Design review of a minibinder against MraZ

The target was the transcriptional regulator MraZ from Parvularculaceae.

Target sequence: MLRSAETLFLGSHINKVDAKGRIAAPADFRRALKLDAFNGFYCVPSLLGPYLDCGGANFIENLQAMIAALDPYDPDRAALQETLIGQARPIPFDGDGRFILPQPLREHARIGERALLMGCGETFQIRDAQGAEERLAAATERARRALGKLRNPPPLQIGGGAR

Starting binder sequence: NNEDSDDIGDGETEEEYGRRMMRKQVKFAMRKVRRLMRRGEFREARRELRRFIRNFKMFSDDERGLRRLERLLREVERNM

The predicted pose of the binder on its target:
Amino acid sequence: MLRSAETLFLGSHINKVDAKGRIAAPADFRRALKLDAFNGFYCVPSLLGPYLDCGGANFIENLQAMIAALDPYDPDRAALQETLIGQARPIPFDGDGRFILPQPLREHARIGERALLMGCGETFQIRDAQGAEERLAAATERARRALGKLRNPPPLQIGGGAR
Amino acid sequence: NNEDSDDIGDGETEEEYGRRMMRKQVKFAMRKVRRLMRRGEFREARRELRRFIRNFKMFSDDERGLRRLERLLREVERNM
């Protein structure tokens, strides 16, 4: 089933982090998660930097599928399972649409008094808000150099189920 | 005792809070699944409940909650 724009995580939000690690989830991100039976999201500390990769039930499923697609003789499969899946955490929303990030995740992402929640389409990221403008400028410059790598997607496969 | 509260309690560790909030997730998920069933959307109800159970087993050892979810899954399947 194709996902509509209302199930995508778009845009960026900066929200306060209180003393207990509580953060308001953006309303549009909560709406993107509304089809899941779980009232919350799943969160993995990134291996690529001090930030968290987050998403709904499909995020965890896709992560597991990517690991399962590794060559059976690749020695890295178990390591990725142990780190990416083994460090994943379910993050429930409270009745007000807020959530508490556990301290190990806050420490990994170096979360200070404000967090940046950045939509990435099928997933979103949580980062410390400090330096967000500089990171975007650097990412923009890298993206300008890489723009020519974008290609039209292959035609959709119909009749077999979800991709 | 603040079992029904969504706020982390004084003296409650983050792990204790997380387990308590996960127990509340069983009720939320069942309510959502039953809503789908009332709308006649049994295929979607089964898909979402199976997905929830798979992840719940990964992140929780709440055997009582799991039995409740599995009982609901059998109910969903009976209506298909």
């Amino acid at each position: 089933m194709l996902r509509s724009a209302e199930t995508l995580f778009l845009g960026s939000h900066i929200n306060k982090v209180d003393a207990k690690g509580r953060i308001a989830a953006p309303a549009d991100f909560r709406r993107a998660l509304k089809l899941d039976a779980f009232n919350g999201f799943y969160c993995v500390p990134s291996l690529l930097g001090p930030y968290l990769d987050c998403g709904g039930a499909n995020f965890i499923e896709n992560l597991q599928a990517m690991i399962a697609a590794l060559d059976p003789y690749d020695p890295d499969r178990a390591a990725l399972q142990e780190t990416l899946i083994g460090q994943a955490r379910p993050i429930p929303f409270d009745g007000d649409g807020r959530f508490i990030l556990p301290q190990p995740l806050r420490e990994h992402a170096r979360i200070g008094e404000r967090a940046l929640l950045m939509g990435c389409g099928e997933t979103f990221q949580i980062r410390d808000a400090q330096g967000a403008e500089e990171r975007l400028a650097a990412a923009t410059e890298r993206a300008r150099r890489a723009l020519g790598k974008l290609r039209n997607p292959p035609p959709l496969q119909i009749g077999g189920g979800a991709r | 005792n603040n079992e029904d509260s969504d706020d982390i309690g004084d003296g409650e560790t983050e792990e204790e809070y997380g387990r308590r909030m996960m127990r509340k997730q069983v009720k939320f998920a069942m309510r959502k699944v039953r809503r789908l069933m009332r709308r006649g959307e049994f295929r979607e109800a089964r898909r979402e409940l199976r997905r929830f159970i798979r992840n719940f087993k990964m992140f929780s050892d709440d055997e009582r909650g799991l039995r409740r979810l599995e009982r609901l899954l059998r109910e969903v399947e009976r209506n298909m």

Every structure and every effect on binding described here was predicted by computer, not measured.

The first mutant changed F to Q at position 52, in the binder's second helix, where the ring had rested against target A37 and F38. Its predicted binding was far weaker than that of the parent, the starting design, and it was dropped. Glutamine still reached both residues, which suggested that a polar amide was a poor replacement for an aromatic ring on this nonpolar patch.

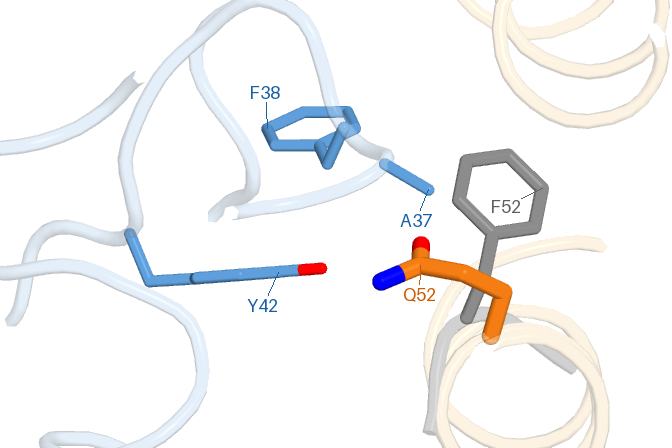
F to Q at position 52, with the old side chain in gray, the new one in orange and target A37, F38 and Y42 in blue. Dashes in these pictures mark polar contacts in a single prediction; some don't hold up in repeat predictions, and the text doesn't count them.

The second mutant changed Y to L at position 17, in the first helix, where tyrosine had leaned on target I100. This appeared to lower the predicted affinity, so the parent stayed. Leucine found no lasting contact, and binder I8 came away from target K20 and I100. The shorter side chain probably could not span the gap.

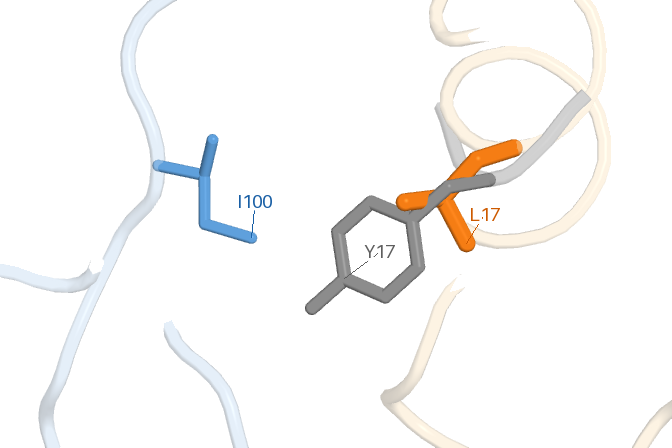
Y to L at position 17, beside target I100.

Next, I to L at position 8 was combined with A to F at position 29. Binder I8, in the N-terminal loop, had touched target K20 and I100 and made a backbone hydrogen bond to K20, while A29, in the first helix, had met target A37. I read the prediction as a large loss for binding, and neither substitution was kept. L8 only grazed K20. F29 stayed on A37, but binder K32 lost its hydrogen bonds to the backbone of target K34 and D36. A loosened loop, crowding by the new ring, or both could have been responsible.

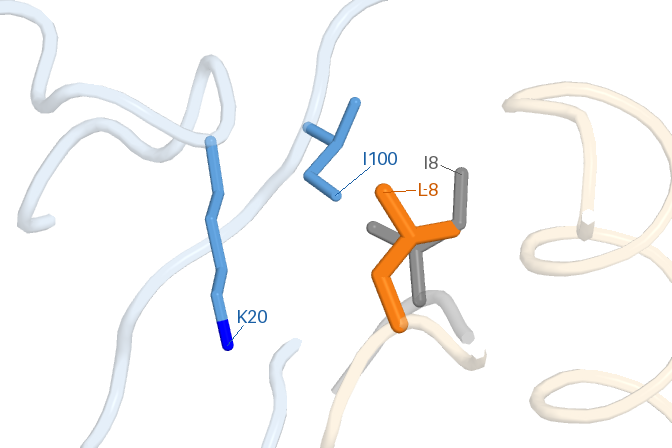
I to L at position 8, beside target K20 and I100.

M to F at position 21 replaced a first-helix residue that had lain against target P92 and D94. Modelled binding came out far weaker than the parent's, and methionine was retained. The mutant could not be placed reliably on the target, so no contacts explained the result. Possibly a rigid ring did not fit where a flexible chain had.

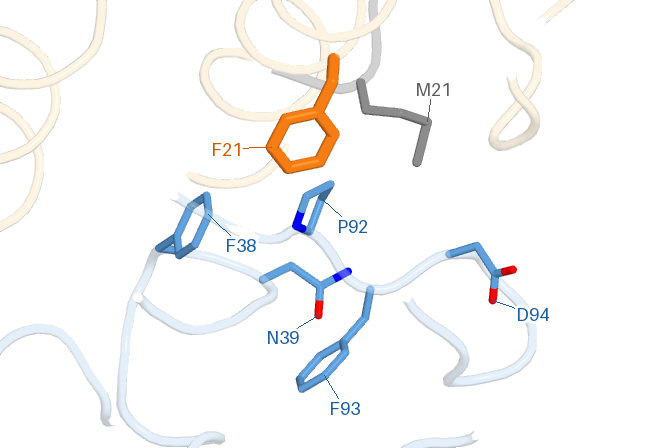
M to F at position 21, among target F38, N39, P92, F93 and D94.

Another mutant paired D to G at position 6 with R to L at position 54. In the binder's loop, D6 had touched target D94 and hydrogen-bonded to the backbone of G95, and in the second helix R54 had formed a salt bridge with target E61. The pair seemed to leave computed affinity lower and was set aside. G6 merely brushed D94, and L54 had no stable partner. Either missing polar interaction might have accounted for the decline.

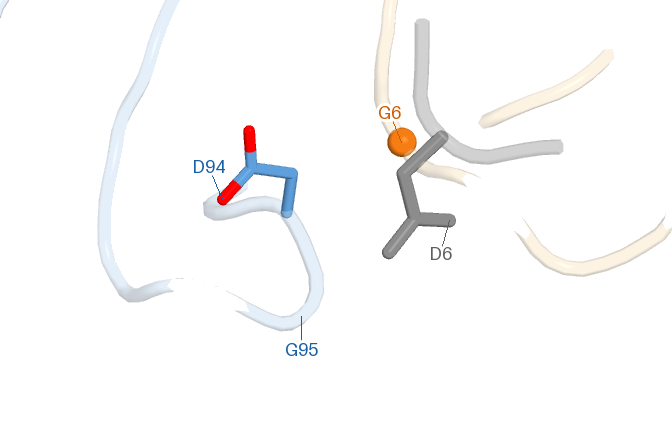
D to G at position 6, beside target D94 and G95.

A to G at position 29 removed the first-helix methyl group that had touched target A37. To my eye this was a non-event for predicted binding, and the parent was kept. Glycine hardly reached A37, but binder F28 now made contact there, perhaps compensating.

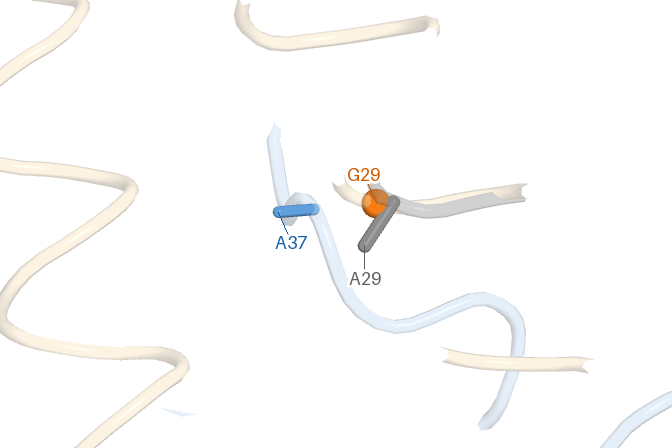
A to G at position 29, beside target A37.

F to D at position 59 replaced a second-helix ring that had nestled against target Y42, A88 and P90. This mutant was predicted to bind far more weakly than the parent and went no further. Aspartate held on to P90 alone, and binder E14 lost its packing against target P102 and Q103. The likely cause was the exchange of a large hydrophobic group for a short, charged one on a largely nonpolar surface.

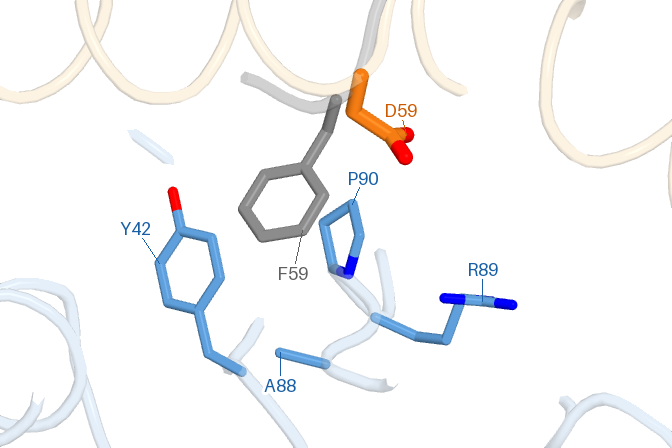
F to D at position 59, among target Y42, A88, R89 and P90.

Q to M at position 25 was tried with M to V at position 58. From the first helix, Q25 had contacted target F38, N39 and P92 and hydrogen-bonded to the N39 backbone, while M58, in the second, had touched target I60. Expected affinity appeared much lower, and both substitutions were discarded. No dependable bound arrangement emerged, leaving the cause open, although a methionine side chain could not have reproduced the amide's hydrogen bond.

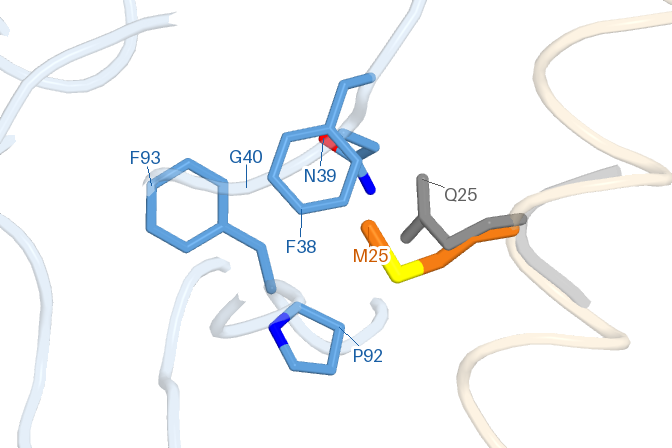
Q to M at position 25, near target F38, N39 and P92.

A to K at position 29 put a long, charged side chain where the first-helix alanine had met target A37. As I saw it, this was a heavy loss for modelled binding, and alanine stayed. Lysine hydrogen-bonded to the backbone of target D36, but binder F28 left target N39, and binder E14 no longer packed against target P102 and Q103. Since glycine had been tolerated, the added length or charge may have shifted how the helix sat.

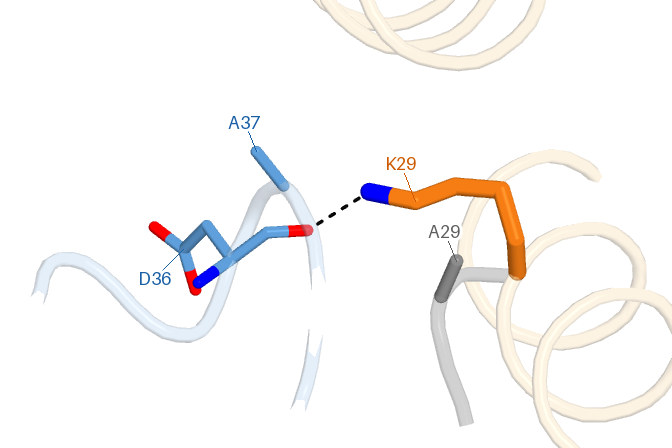
A to K at position 29, beside target D36 and A37.

Two second-helix substitutions followed together, N to W at position 55 and F to Q at position 59. N55 had touched and hydrogen-bonded to target Y42, and F59 had covered target Y42, A88 and P90. Computed binding was far weaker than that of the parent, which remained in place. The mutant's position on the target was too uncertain to assign contacts. Losing F59 may have been enough, given the aspartate result, so tryptophan could not be judged separately.

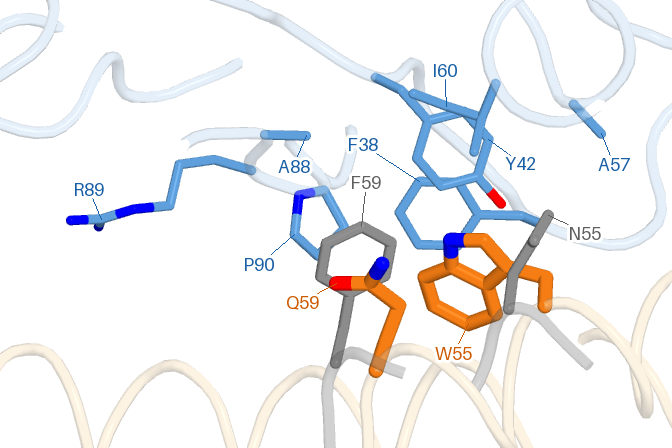
N to W at position 55 and F to Q at position 59, near target Y42, A57, I60, A88 and P90.

N to L at position 55 altered the same neighbor of target Y42, this time alone. It seemed to leave predicted affinity higher, and the mutant became the parent. Leucine gave up the hydrogen bond but stayed against Y42 and also reached target A57 and I60. Broader hydrophobic packing was probably worth more here than the polar bond.

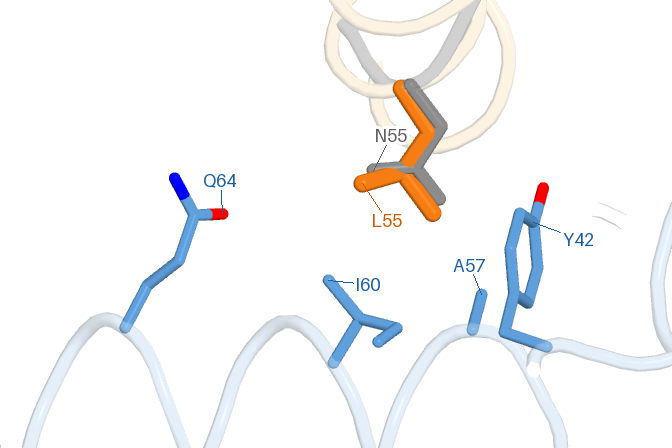
N to L at position 55, among target Y42, A57, I60 and Q64.

On the parent carrying L55, F to L at position 52 replaced the second-helix ring lying against target A37 and F38. I took the prediction as a loss for binding, and F52 was kept. Leucine touched the same residues, so the contacts did not explain the drop. Together with the glutamine result, it suggested that the ring's size or flat shape mattered.

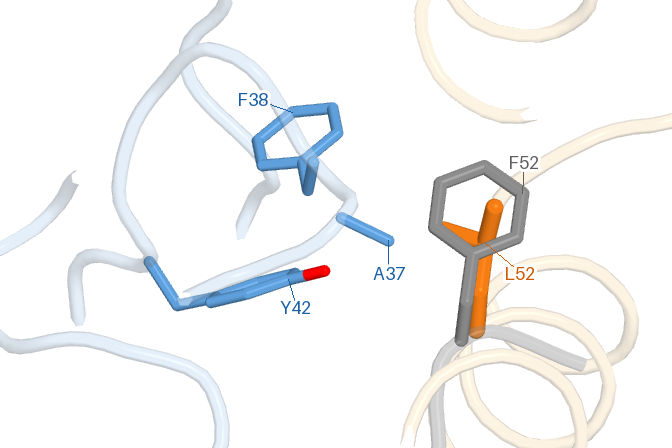
F to L at position 52, near target A37, F38 and Y42.

G to F at position 18 came with E to K at position 48. G18, in the first helix, had made no consistent contact, while E48, in the second, had sat near the similarly charged target D36. The predicted binding of this mutant was stronger than the parent's, and both substitutions were carried forward. F18 settled against target P92, I100 and P102, and K48 hydrogen-bonded to the backbone of target L35. Elsewhere, binder E15 gained a salt bridge to target R89, and binder D7 lost one to target R98. Covering a nonpolar patch and relieving repulsion were both plausible reasons, but neither substitution was tested alone.

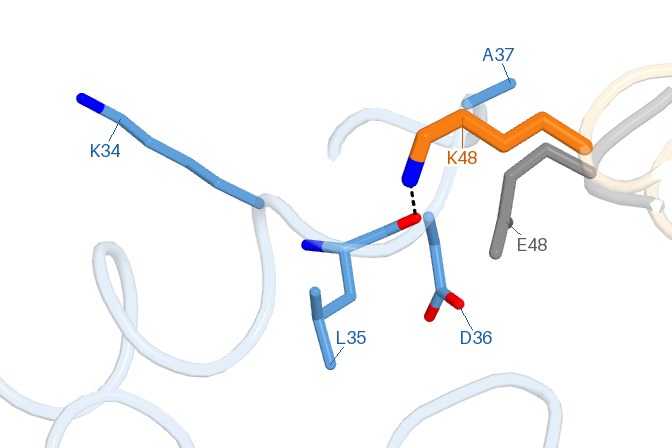
E to K at position 48, near target K34, L35, D36 and A37.

In the new parent's first helix, F to Y at position 28 was combined with A to V at position 29. The old residues had touched target N39 and A37, respectively. Modelled affinity appeared to stay about where it was, and the pair was not adopted. Each new residue kept its predecessor's partner, although binder F52 slipped off A37. These modest additions of bulk were apparently accommodated without benefit.

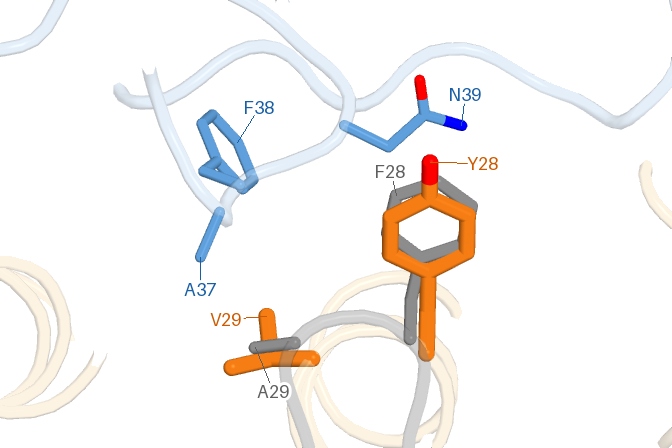
F to Y at position 28 and A to V at position 29, beside target A37, F38 and N39.

K to R at position 32 changed a first-helix residue that had hydrogen-bonded to the backbone of target D36. In my reading it made no real difference to predicted binding, and lysine remained. Arginine kept that bond, added others to target N39 and the F38 backbone, and lay against A37 and N39. The cost of stripping water from these polar groups may have offset the new bonds.

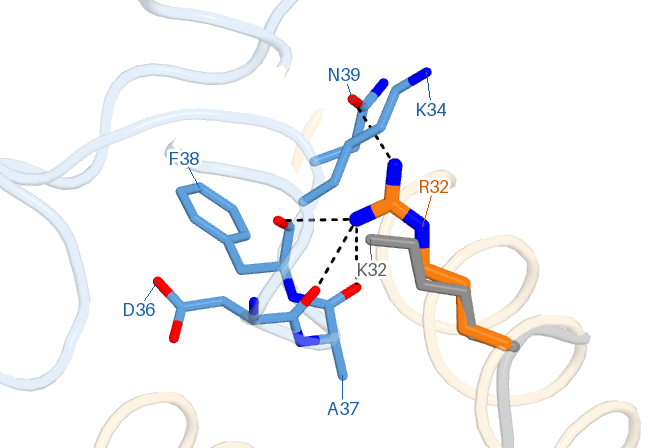
K to R at position 32, near target D36, A37, F38 and N39.

The best design overall carried G to F at position 18, E to K at position 48 and N to L at position 55, and was predicted to bind far better than the starting design.

Final binder sequence: NNEDSDDIGDGETEEEYFRRMMRKQVKFAMRKVRRLMRRGEFREARRKLRRFIRLFKMFSDDERGLRRLERLLREVERNM

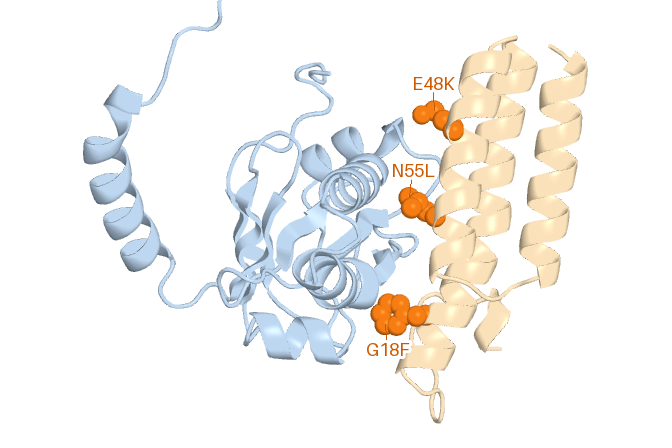
The final complex, with the target in pale blue, the binder in pale orange and the side chains that differ from the start as orange spheres.

The predictions favored broad hydrophobic coverage of MraZ by both binder helices. The clearest preferences were for aromatic rings at position 52 against target A37 and F38, at 59 against Y42, A88 and P90, and at 17 against I100. They also favored flexible methionine at 21 beside target P92 and D94, and leucine at 55 against target Y42, A57 and I60. Phenylalanine at 18 and lysine at 48 were supported only as a pair, and the case for keeping binder D6, I8, Q25, R54 and M58 likewise rested on double mutants.

The predictions argued against polar replacements at 52 and 59, leucine at 17 or 52, and phenylalanine at 21. Position 29 was best kept small, since it tolerated glycine and, alongside Y28, valine, but not lysine. Extra hydrogen bonds from position 32 brought no predicted gain.